Designing a minibinder against a PTS sugar transporter subunit IIA

The target is the PTS sugar transporter subunit IIA from a Planctomycetota bacterium.

Target sequence: MPMELVELLERGTVVLPLEARDKWEAIRTLTMSLVEAGKLPAERFEEVHRALVEREKELSTGMEKGIAVPHAGVDMPGEALGALGLAPQGIPFECLDGEPARIIFLMVTPKDKKLRHLRTLSTIVRVLAHEGLRRKLLECSSTEEVMRVLQEREEELLKEGGPWPGRRSPSS

Starting binder, 63 residues: MEEEEESSFYKRSLIKLIRLKRKDGDSDSDEALDELEKAVKQNLGQDDPEVQKVFDKLDEMEQ

Here is the predicted structure of the unmutated complex.
């Protein structure tokens, strides 16, 4: 079964705790964490970081309820990379509801898949919509615990149903 | 209720994400993004089939 957020973070990293004074430092730290984990080549850091900053300048990615989703498309092969930062203290991120961001899900995607980004971003916010999940994430003390919490949540959403590839009606 | 709050959060978040994506600018994607925003504003729910149909359309545009 595809576990989209779990797979994103397996290709990327989790930063716990994320220590940053503002959203620009948070974006830099999360981007560097991908380099430090060997998931992003070091020579790609400046290009990727610049893309994330420029996209964030166009319109803030701070949502509500402590969630931010900084993201950018870059020229890269393969699948998207995710970096999840958990900052219980809160980081200013110009969020819609005026609250600081505490769960910052950074995503880097292939530029030629820009519409697919929207489905993945939608999945991120859907997974994080549950207050209990957000609370559990902020109480985690290790990457392994974060991954288990996310896997359980994604399994719950799969049991609730929805469109699933495979057995579609041919009439449509 | 908690389910209604989650649905409202998802709807508001998705509308913001759609607006963020309009700045990537492609006239064909703009029409599909308009369709998605309309469907989201007309439906409440995290798994609404109308929302999923528009996502499938967007995915098909990228092949």
């Amino acid at each position: 079964m595809p576990m989209e957020l779990v797979e994103l973070l397996e290709r990327g990293t989790v930063v716990l705790p994320l220590e940053a004074r503002d959203k620009w430092e948070a974006i830099r730290t999360l981007t560097m964490s991908l380099v430090e984990a060997g998931k992003l080549p070091a020579e790609r850091f400046e290009e990727v970081h610049r893309a994330l900053v420029e996209r964030e300048k166009e319109l803030s990615t701070g949502m509500e309820k402590g969630i931010a989703v900084p993201h950018a498309g870059v020229d890269m092969p393969g699948e998207a990379l995710g970096a999840l930062g958990l900052a219980p203290q809160g980081i200013p991120f110009e969020c819609l509801d005026g609250e600081p961001a505490r769960i910052i899900f950074l995503m880097v995607t292939p530029k030629d898949k820009k519409l697919r980004h929207l489905r993945t971003l939608s999945t991120i916010v859907r997974v994080l919509a549950h207050e209990g999940l957000r609370r559990k994430l902020l109480e985690c003390s290790s990457t392994e615990e974060v991954m288990r919490v996310l896997q359980e949540r994604e399994e719950e959403l799969l049991k609730e149903g929805g469109p699933w590839p495979g057995r579609r009606s041919p009439s449509s | 209720m908690e389910e209604e709050e989650e649905s409202s959060f998802y709807k508001r978040s998705l509308i913001k994400l759609i607006r963020l994506k309009r700045k990537d600018g492609d006239s064909d994607s703009d029409e599909a993004l308009d369709e998605l925003e309309k469907a989201v504003k007309q439906n409440l729910g995290q798994d609404d089939p109308e929302v999923q149909k528009v996502f499938d359309k967007l995915d098909e545009m990228e092949q």

The structures, and the verdicts on whether a change helps binding, all come from a structure prediction model's scoring of each variant, not from experiments.

1. What happens when two polar positions on the binder turn hydrophobic, with E5W/Q52L? In the starting design, E5 on helix 1 packs on the target's K65 and forms a salt bridge with it, while Q52 on helix 3 hydrogen-bonds to the target's R119. The variant underperforms the baseline in silico. W5 still packs on K65 but has no charge to pair with it, and L52 only grazes R119. A likely reason is that both changes give up polar partners for basic target residues; the pair can't be separated here.

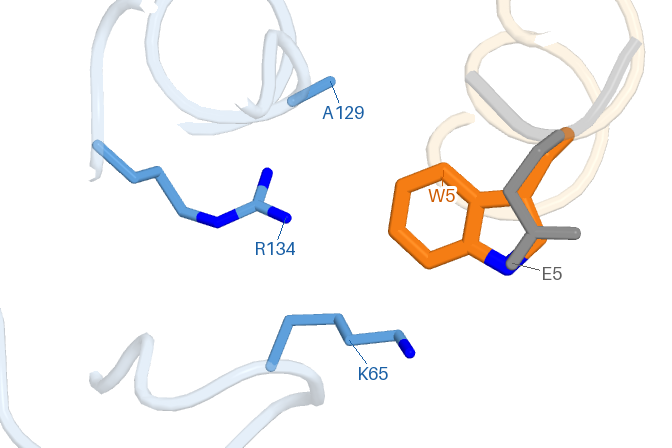
E5W, with the old side chain in gray, the new one in orange and target residues K65, A129 and R134 in blue. Throughout, dashed lines are the polar contacts of just the one model drawn; some don't hold up in repeat predictions, and the text doesn't count them.

2. Can helix 3 swap its aromatic and acidic neighbors, as in F55D/D56Y? F55 packs on the target's L118, R119 and S122, and its backbone hydrogen-bonds to R119. Next to it, D56 forms a salt bridge with R119. The predicted effect is close to neutral, so the baseline stays as it was. Neither D55 nor Y56 keeps a steady contact, yet the whole pose shifts: K21 now packs on K114, and Y10 trades its hydrogen bond to S122 for packing. The new contacts don't explain why such a loss costs so little.

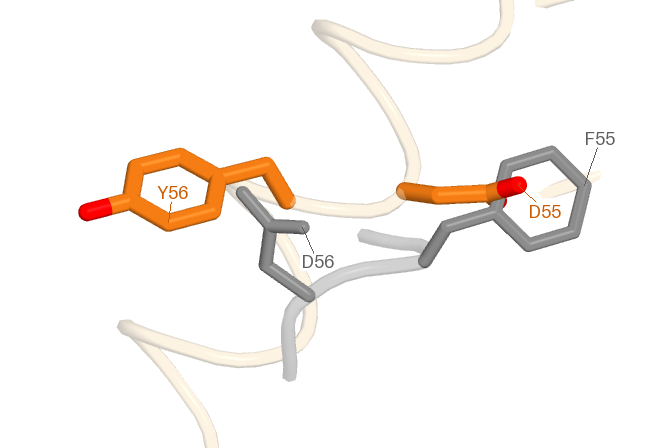
F55D and D56Y, with the old binder laid onto the new pose and no target residue close enough to be drawn.

3. What do four polar substitutions do together, in E6D/R12N/K21H/E62Q? On helix 1, E6 packs on A129 and H130, R12 pairs with the target's E64, and K21 hydrogen-bonds to H117 while packing on L118. Near the C-terminus, E62 packs on K113, K114 and L115, and its side chain hydrogen-bonds to the backbone of K114, L115 and R116. This variant scores above the baseline, and all four changes are carried forward. H21 keeps the hydrogen bond to H117 and now packs on that residue as well as L118. N12 hydrogen-bonds to E64, D6 barely reaches A129, and Q62 keeps only K113. Histidine may suit position 21 because its ring is both polar and flat, but nothing isolates it from the other three.

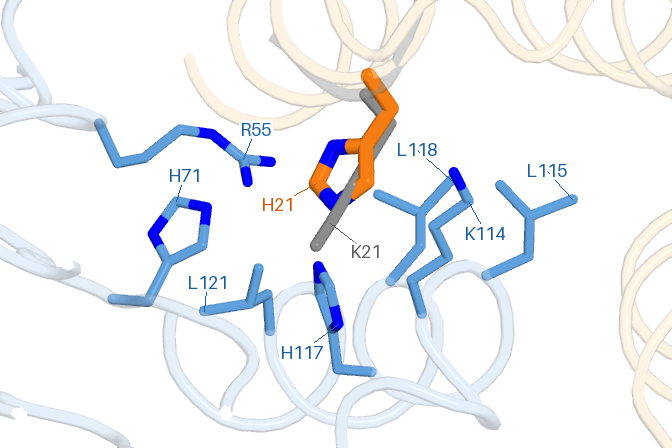
K21H, near target residues H71, L115, H117 and L118.

4. Does reshaping the hydrophobic side chains help, with E2S/F9I/L17Y/F55W? E2 has no steady contact in the baseline. F9 packs on E64, K65, I67, V125 and A129, L17 packs on M63 and L121, and F55 holds L118, R119 and S122. The variant is computed to be unfavorable. Y17 reaches more of the target, adding V69, H71 and V125, but I9 loses I67 and V125. W55 still packs on the same three residues without its backbone hydrogen bond to R119, and Q52 loses its own bond there. The bulkier tryptophan may crowd the area around R119.

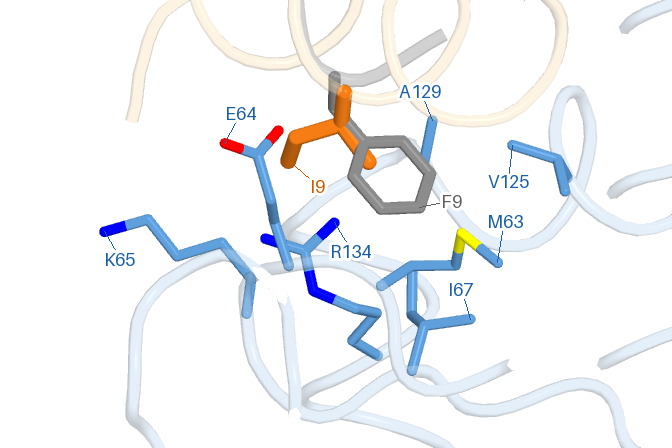
F9I, near target residues E64, K65, I67, V125 and A129.

5. What if the loop gains an acid while helix 2 loses a side chain, in S29G/Q46E? S29 packs on L115, and Q46 packs on and hydrogen-bonds to S122. The variant scores below the baseline. E46 turns to R126 and forms a salt bridge, leaving S122 behind, while G29 hardly touches L115. The binder's D47 already pairs with R126, so a second acid may add little there.

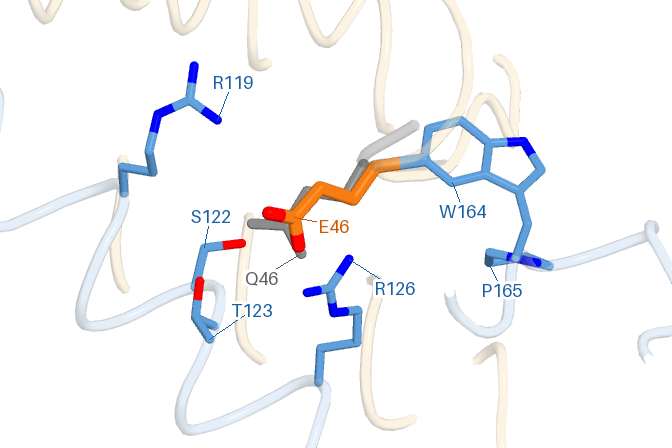
Q46E, near target residues S122, T123 and R126.

6. How much does a lysine at the center of helix 1 matter, in K16I/H21M/F55W/M61D? K16 packs on L59, M63 and L96, and its side chain hydrogen-bonds to the backbone of S60 and G62. H21 holds H117 and L118, F55 sits over L118, R119 and S122, and M61 merely brushes L115. The predicted effect is strongly negative. I16 keeps only M63, M21 keeps only L118, and W55 loses L118 along with its backbone hydrogen bond. D61 brushes L115 just as M61 did, and the pose shifts. Part of the cost probably lies in isoleucine and methionine being unable to replace the lost side-chain hydrogen bonds.

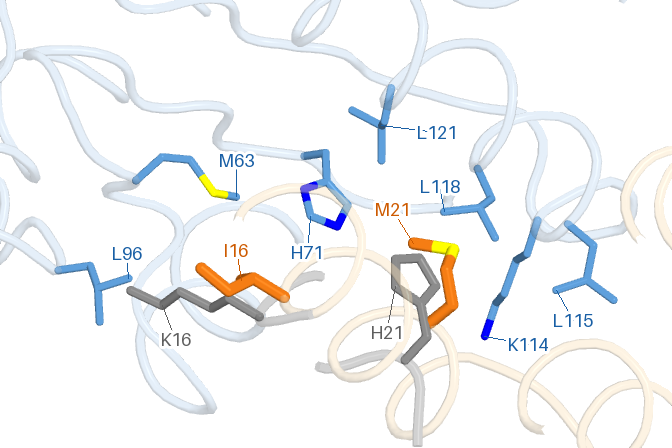
K16I and H21M, near target residues M63, L96, L115 and L118.

7. Can a larger aromatic on helix 1 pay its way, in S13A/L14W/L36I/D56K? S13 packs on M63 and V125, L14 packs on S122, L36 lightly touches L118, and D56 pairs with R119. The variant falls far below the baseline in silico. W14 does gain L118 and W164, but A13 loses M63, I36 loses its light touch, and Y10 loses both its hydrogen bond to S122 and its packing on V125. K56 makes no steady contact, plausibly because it sets a positive charge near the positive R119.

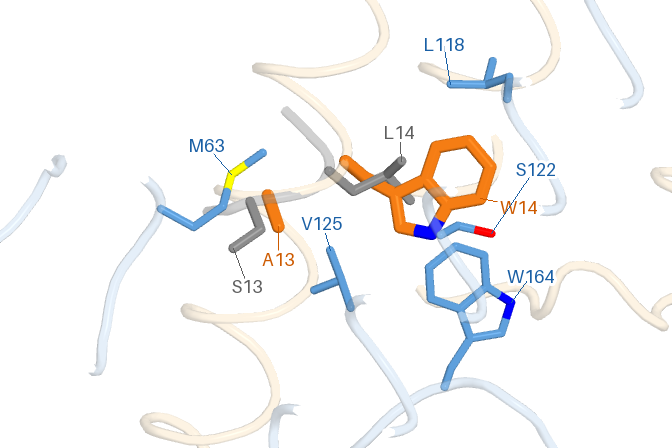
S13A and L14W, near target residues M63, S122, V125 and W164.

8. What does a pair of loop changes do, in Q46H/D47E? Q46 packs on and hydrogen-bonds to S122, and D47 forms a salt bridge with R126. The variant outperforms the baseline in silico, so H46 and E47 are carried forward. H46 keeps the bond to S122 and also packs on T123 and R126. E47 keeps its salt bridge and adds packing on G162 and P163. The gain probably reflects larger side chains that cover more of the target without giving up the polar contacts.

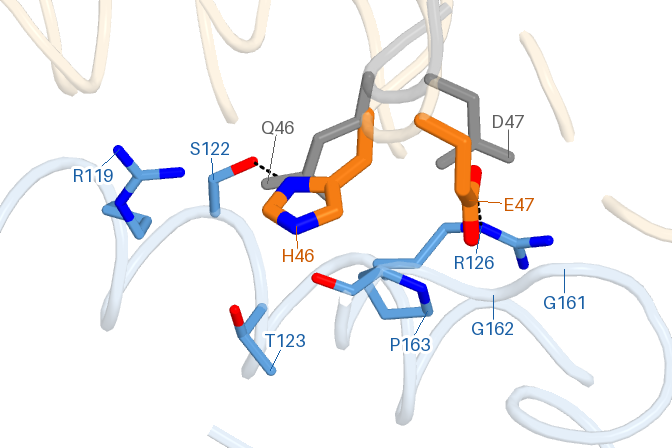
Q46H and D47E, near target residues S122, T123, R126 and P163.

9. Are two new lysines tolerated, in L20K/D59K? L20 on helix 1 packs on L59. D59 on helix 3 packs on R116, makes a backbone hydrogen bond to it, and forms a salt bridge with R119. The variant is computed to be unfavorable. K20 finds a salt bridge with E58 but also lies near the like-charged R55. K59 barely touches R116, and Q52 loses its hydrogen bond to R119. Repulsion between K59 and the target's arginines is a likely contributor.

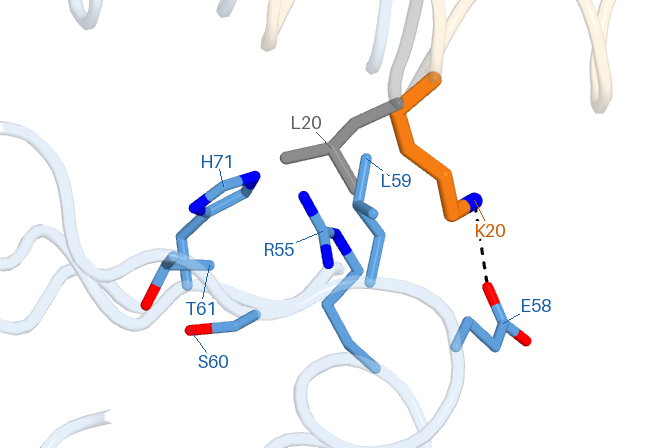
L20K, near target residues R55, E58 and L59.

10. What follows from the small-looking changes F9Y/L58F/D59N/M61I? F9 packs on E64, K65, I67, V125 and A129, L58 and M61 both pack on L115, and D59 holds R116 and R119. The variant scores far below the baseline. Y9 and F58 keep the very contacts of the residues they replace, while I61 loses L115 and N59 only brushes the two arginines. H21 also loses its hydrogen bond to H117. With its charge gone, N59 can't form the salt bridge to R119, which may explain part of the drop.

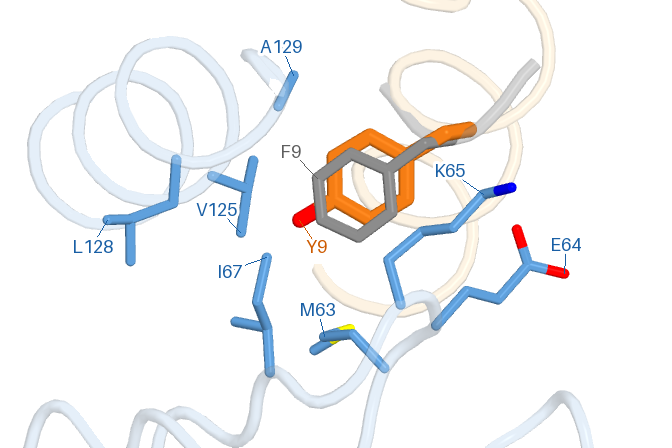
F9Y, near target residues E64, K65, I67, V125 and A129.

11. Do longer or more polar side chains improve matters, in D6E/K16R/F55Y/L58E? D6 barely touches K65 and A129, K16 hydrogen-bonds to the backbone of S60 and G62, F55 packs on L118, R119 and S122, and L58 packs on L115. The predicted effect is negative. Several contacts nonetheless grow: E6 packs on A129 and H130, Y55 hydrogen-bonds to S122, and E58 packs on K113, K114 and L115 and bonds to the backbone of the last two. Against that, R16 loses G62, residue 55 loses its backbone bond to R119, and H21 loses H117. The contact changes don't clearly account for the result.

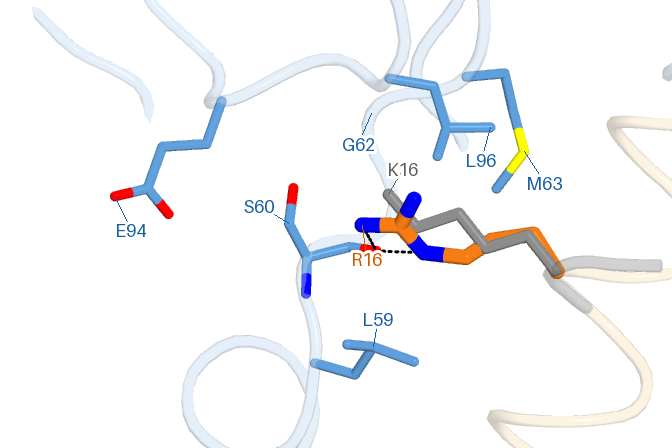
K16R, near target residues L59, S60, G62, M63 and L96.

12. What comes of trimming a phenylalanine and adjusting charges, in E2Q/E3K/F9V/D24E? E2 has no steady contact, E3 grazes H130, and F9 packs on five target residues. D24 pairs with R55 and packs on K114, but lies near the like-charged E58. The variant scores above the baseline, and all four changes are carried forward. Q2 now packs on E131, and D6 packs on H130 and hydrogen-bonds to the backbone of E131. V9 keeps only A129, while K3 and E24 touch nothing steadily. Removing negative charge near E131 may help, though the contacts lost at 9 and 24 leave the gain only partly explained.

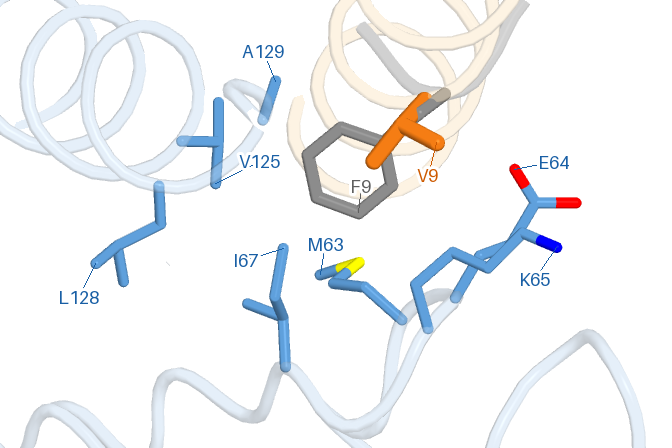
F9V, near target residues E64, K65, I67, V125 and A129.

13. Can helix 3 do without an acid at 56, in K3G/D48Q/D56V/L58R? K3 and D48 make no steady contact, D56 pairs with R119, and L58 packs on L115. The variant underperforms by a wide margin in silico. Q48 picks up W164 and R58 still packs on L115, but V56 touches nothing and H21 loses L115 and H117. Uncharged valine can't pair with R119, a plausible part of the cost, although the same salt bridge was lost without penalty in F55D/D56Y, where the pose moved.

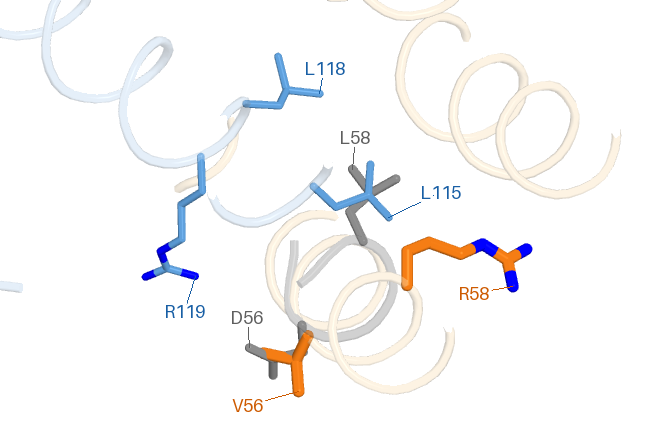
D56V and L58R, near target residues L115, L118 and R119.

14. Do Y10 and E47 need their polar groups, as Y10L/S29N/E47Y/M61V asks? Y10 hydrogen-bonds to S122 and packs on S122, V125 and R126. E47 forms a salt bridge with R126, S29 barely touches L115, and M61 has no steady contact. The variant is computed to be highly unfavorable. L10 keeps V125 and R126 but not S122, and Y47 packs on R126 without the salt bridge. N29 gains L115, yet H21 loses H71, L115 and its bond to H117. Leucine can't hydrogen-bond and tyrosine carries no acid, so lost polar pairing is a fair suspect.

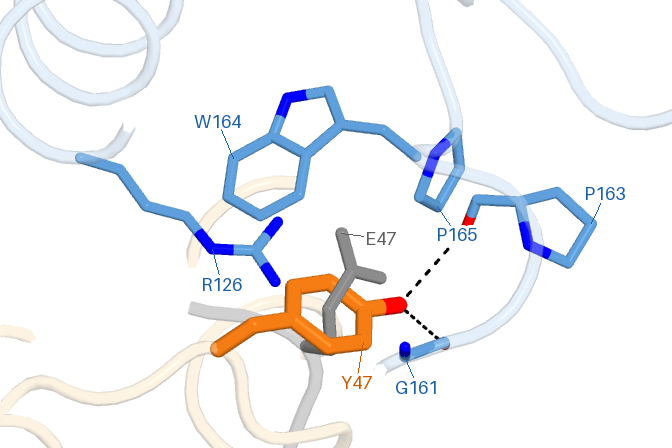
E47Y, with the old binder laid onto the new pose, near target residues R126, P163 and W164.

15. What if four contact residues change at once, in Y10K/L17W/L20A/F55L? Y10 holds S122, V125 and R126, L17 packs on M63, L121 and V125, L20 packs on L59, and F55 covers L118, R119 and S122. The predicted effect is severely negative. The model no longer settles on a reliable binding arrangement, so there are no new contacts to interpret. K10 would bring a positive charge toward R126, which may contribute, but the damage can't be assigned to any one change.

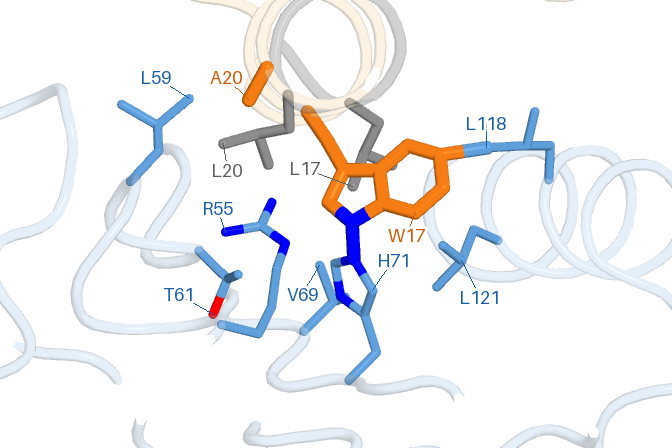
L17W and L20A, near target residues L59, V69, H71 and L121.

16. How does the loop fare with its charge reversed, in Q2F/L14Y/S29K/E47R? Q2 packs on E131, L14 packs on S122, S29 grazes L115, and E47 pairs with R126. The variant lands far below the baseline in silico. F2 moves to R126 and H130, Y14 stays on S122, and K29 packs on L115. R47, however, leaves R126 and only brushes G161, while Y10 and H46 both lose their hydrogen bonds to S122. Repulsion between R47 and R126 is a reasonable explanation for part of this.

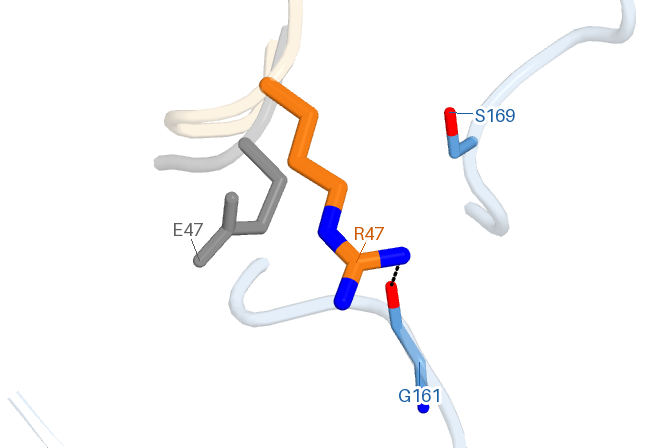
E47R, with the old binder laid onto the new pose, near target residues G161 and S169.

17. Are conservative substitutions safe, in D6N/D56E/L58Q/Q62M? D6 packs on A129 and H130 and hydrogen-bonds to the backbone of E131, D56 pairs with R119, L58 packs on L115, and Q62 has no steady contact. The variant scores far below the baseline. N6 keeps every contact D6 had, Q58 still packs on L115, and E5 regains its salt bridge with K65. E56 loses R119, though, and F55 loses S122. Glutamate has the right charge but a longer side chain, which may not fit as well at 56.

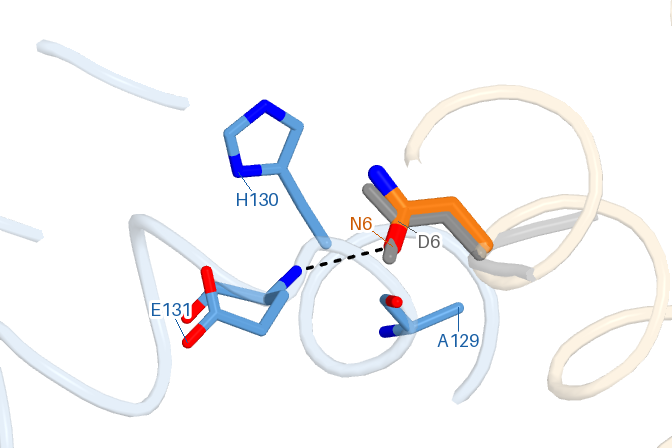
D6N, near target residues A129, H130 and E131.

The overall best is the design that took on E2Q/E3K/F9V/D24E, on top of the changes at 6, 12, 21, 62, 46 and 47. It is predicted to be far better than the start.

Final binder: MQKEEDSSVYKNSLIKLIRLHRKEGDSDSDEALDELEKAVKQNLGHEDPEVQKVFDKLDEMQQ

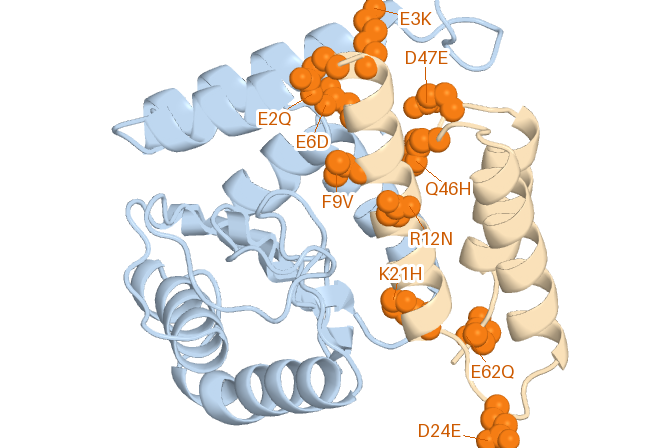
The whole final complex, with the target in pale blue, the binder in pale orange and the side chains that differ from the start as orange spheres.

What does this target want from a binder? The predictions favor a helix 1 that mixes hydrophobic and polar contacts. Y10 pairs an aromatic ring with a hydrogen bond to S122, and both replacements, leucine and lysine, came in variants that fell far behind. K16 reaches the backbone of S60 and G62; isoleucine and even arginine came with losses. L17 and L20 supply hydrophobic packing, and H21 serves H117 and its neighbors. Position 9 is less clear: valine came with a gain, isoleucine and tyrosine with losses, always alongside other changes.

In the loop, H46 suits S122 and T123, and an acid at 47 suits R126. Tyrosine or arginine at 47 came with large losses.

Helix 3 faces basic residues, so acids at 56 and 59 look valuable, with aspartate the safer choice. The near-neutral F55D/D56Y variant keeps that lesson tentative at 56. F55 is best left alone on this evidence, since no replacement improved the prediction, and the same holds for L58 against L115.

What to avoid is positive charge facing R116, R119 or R126, and trading a polar contact for a merely larger surface. Extra contacts alone did not predict success. Because nearly every change was tested in company, these are leanings to test one at a time, not rules.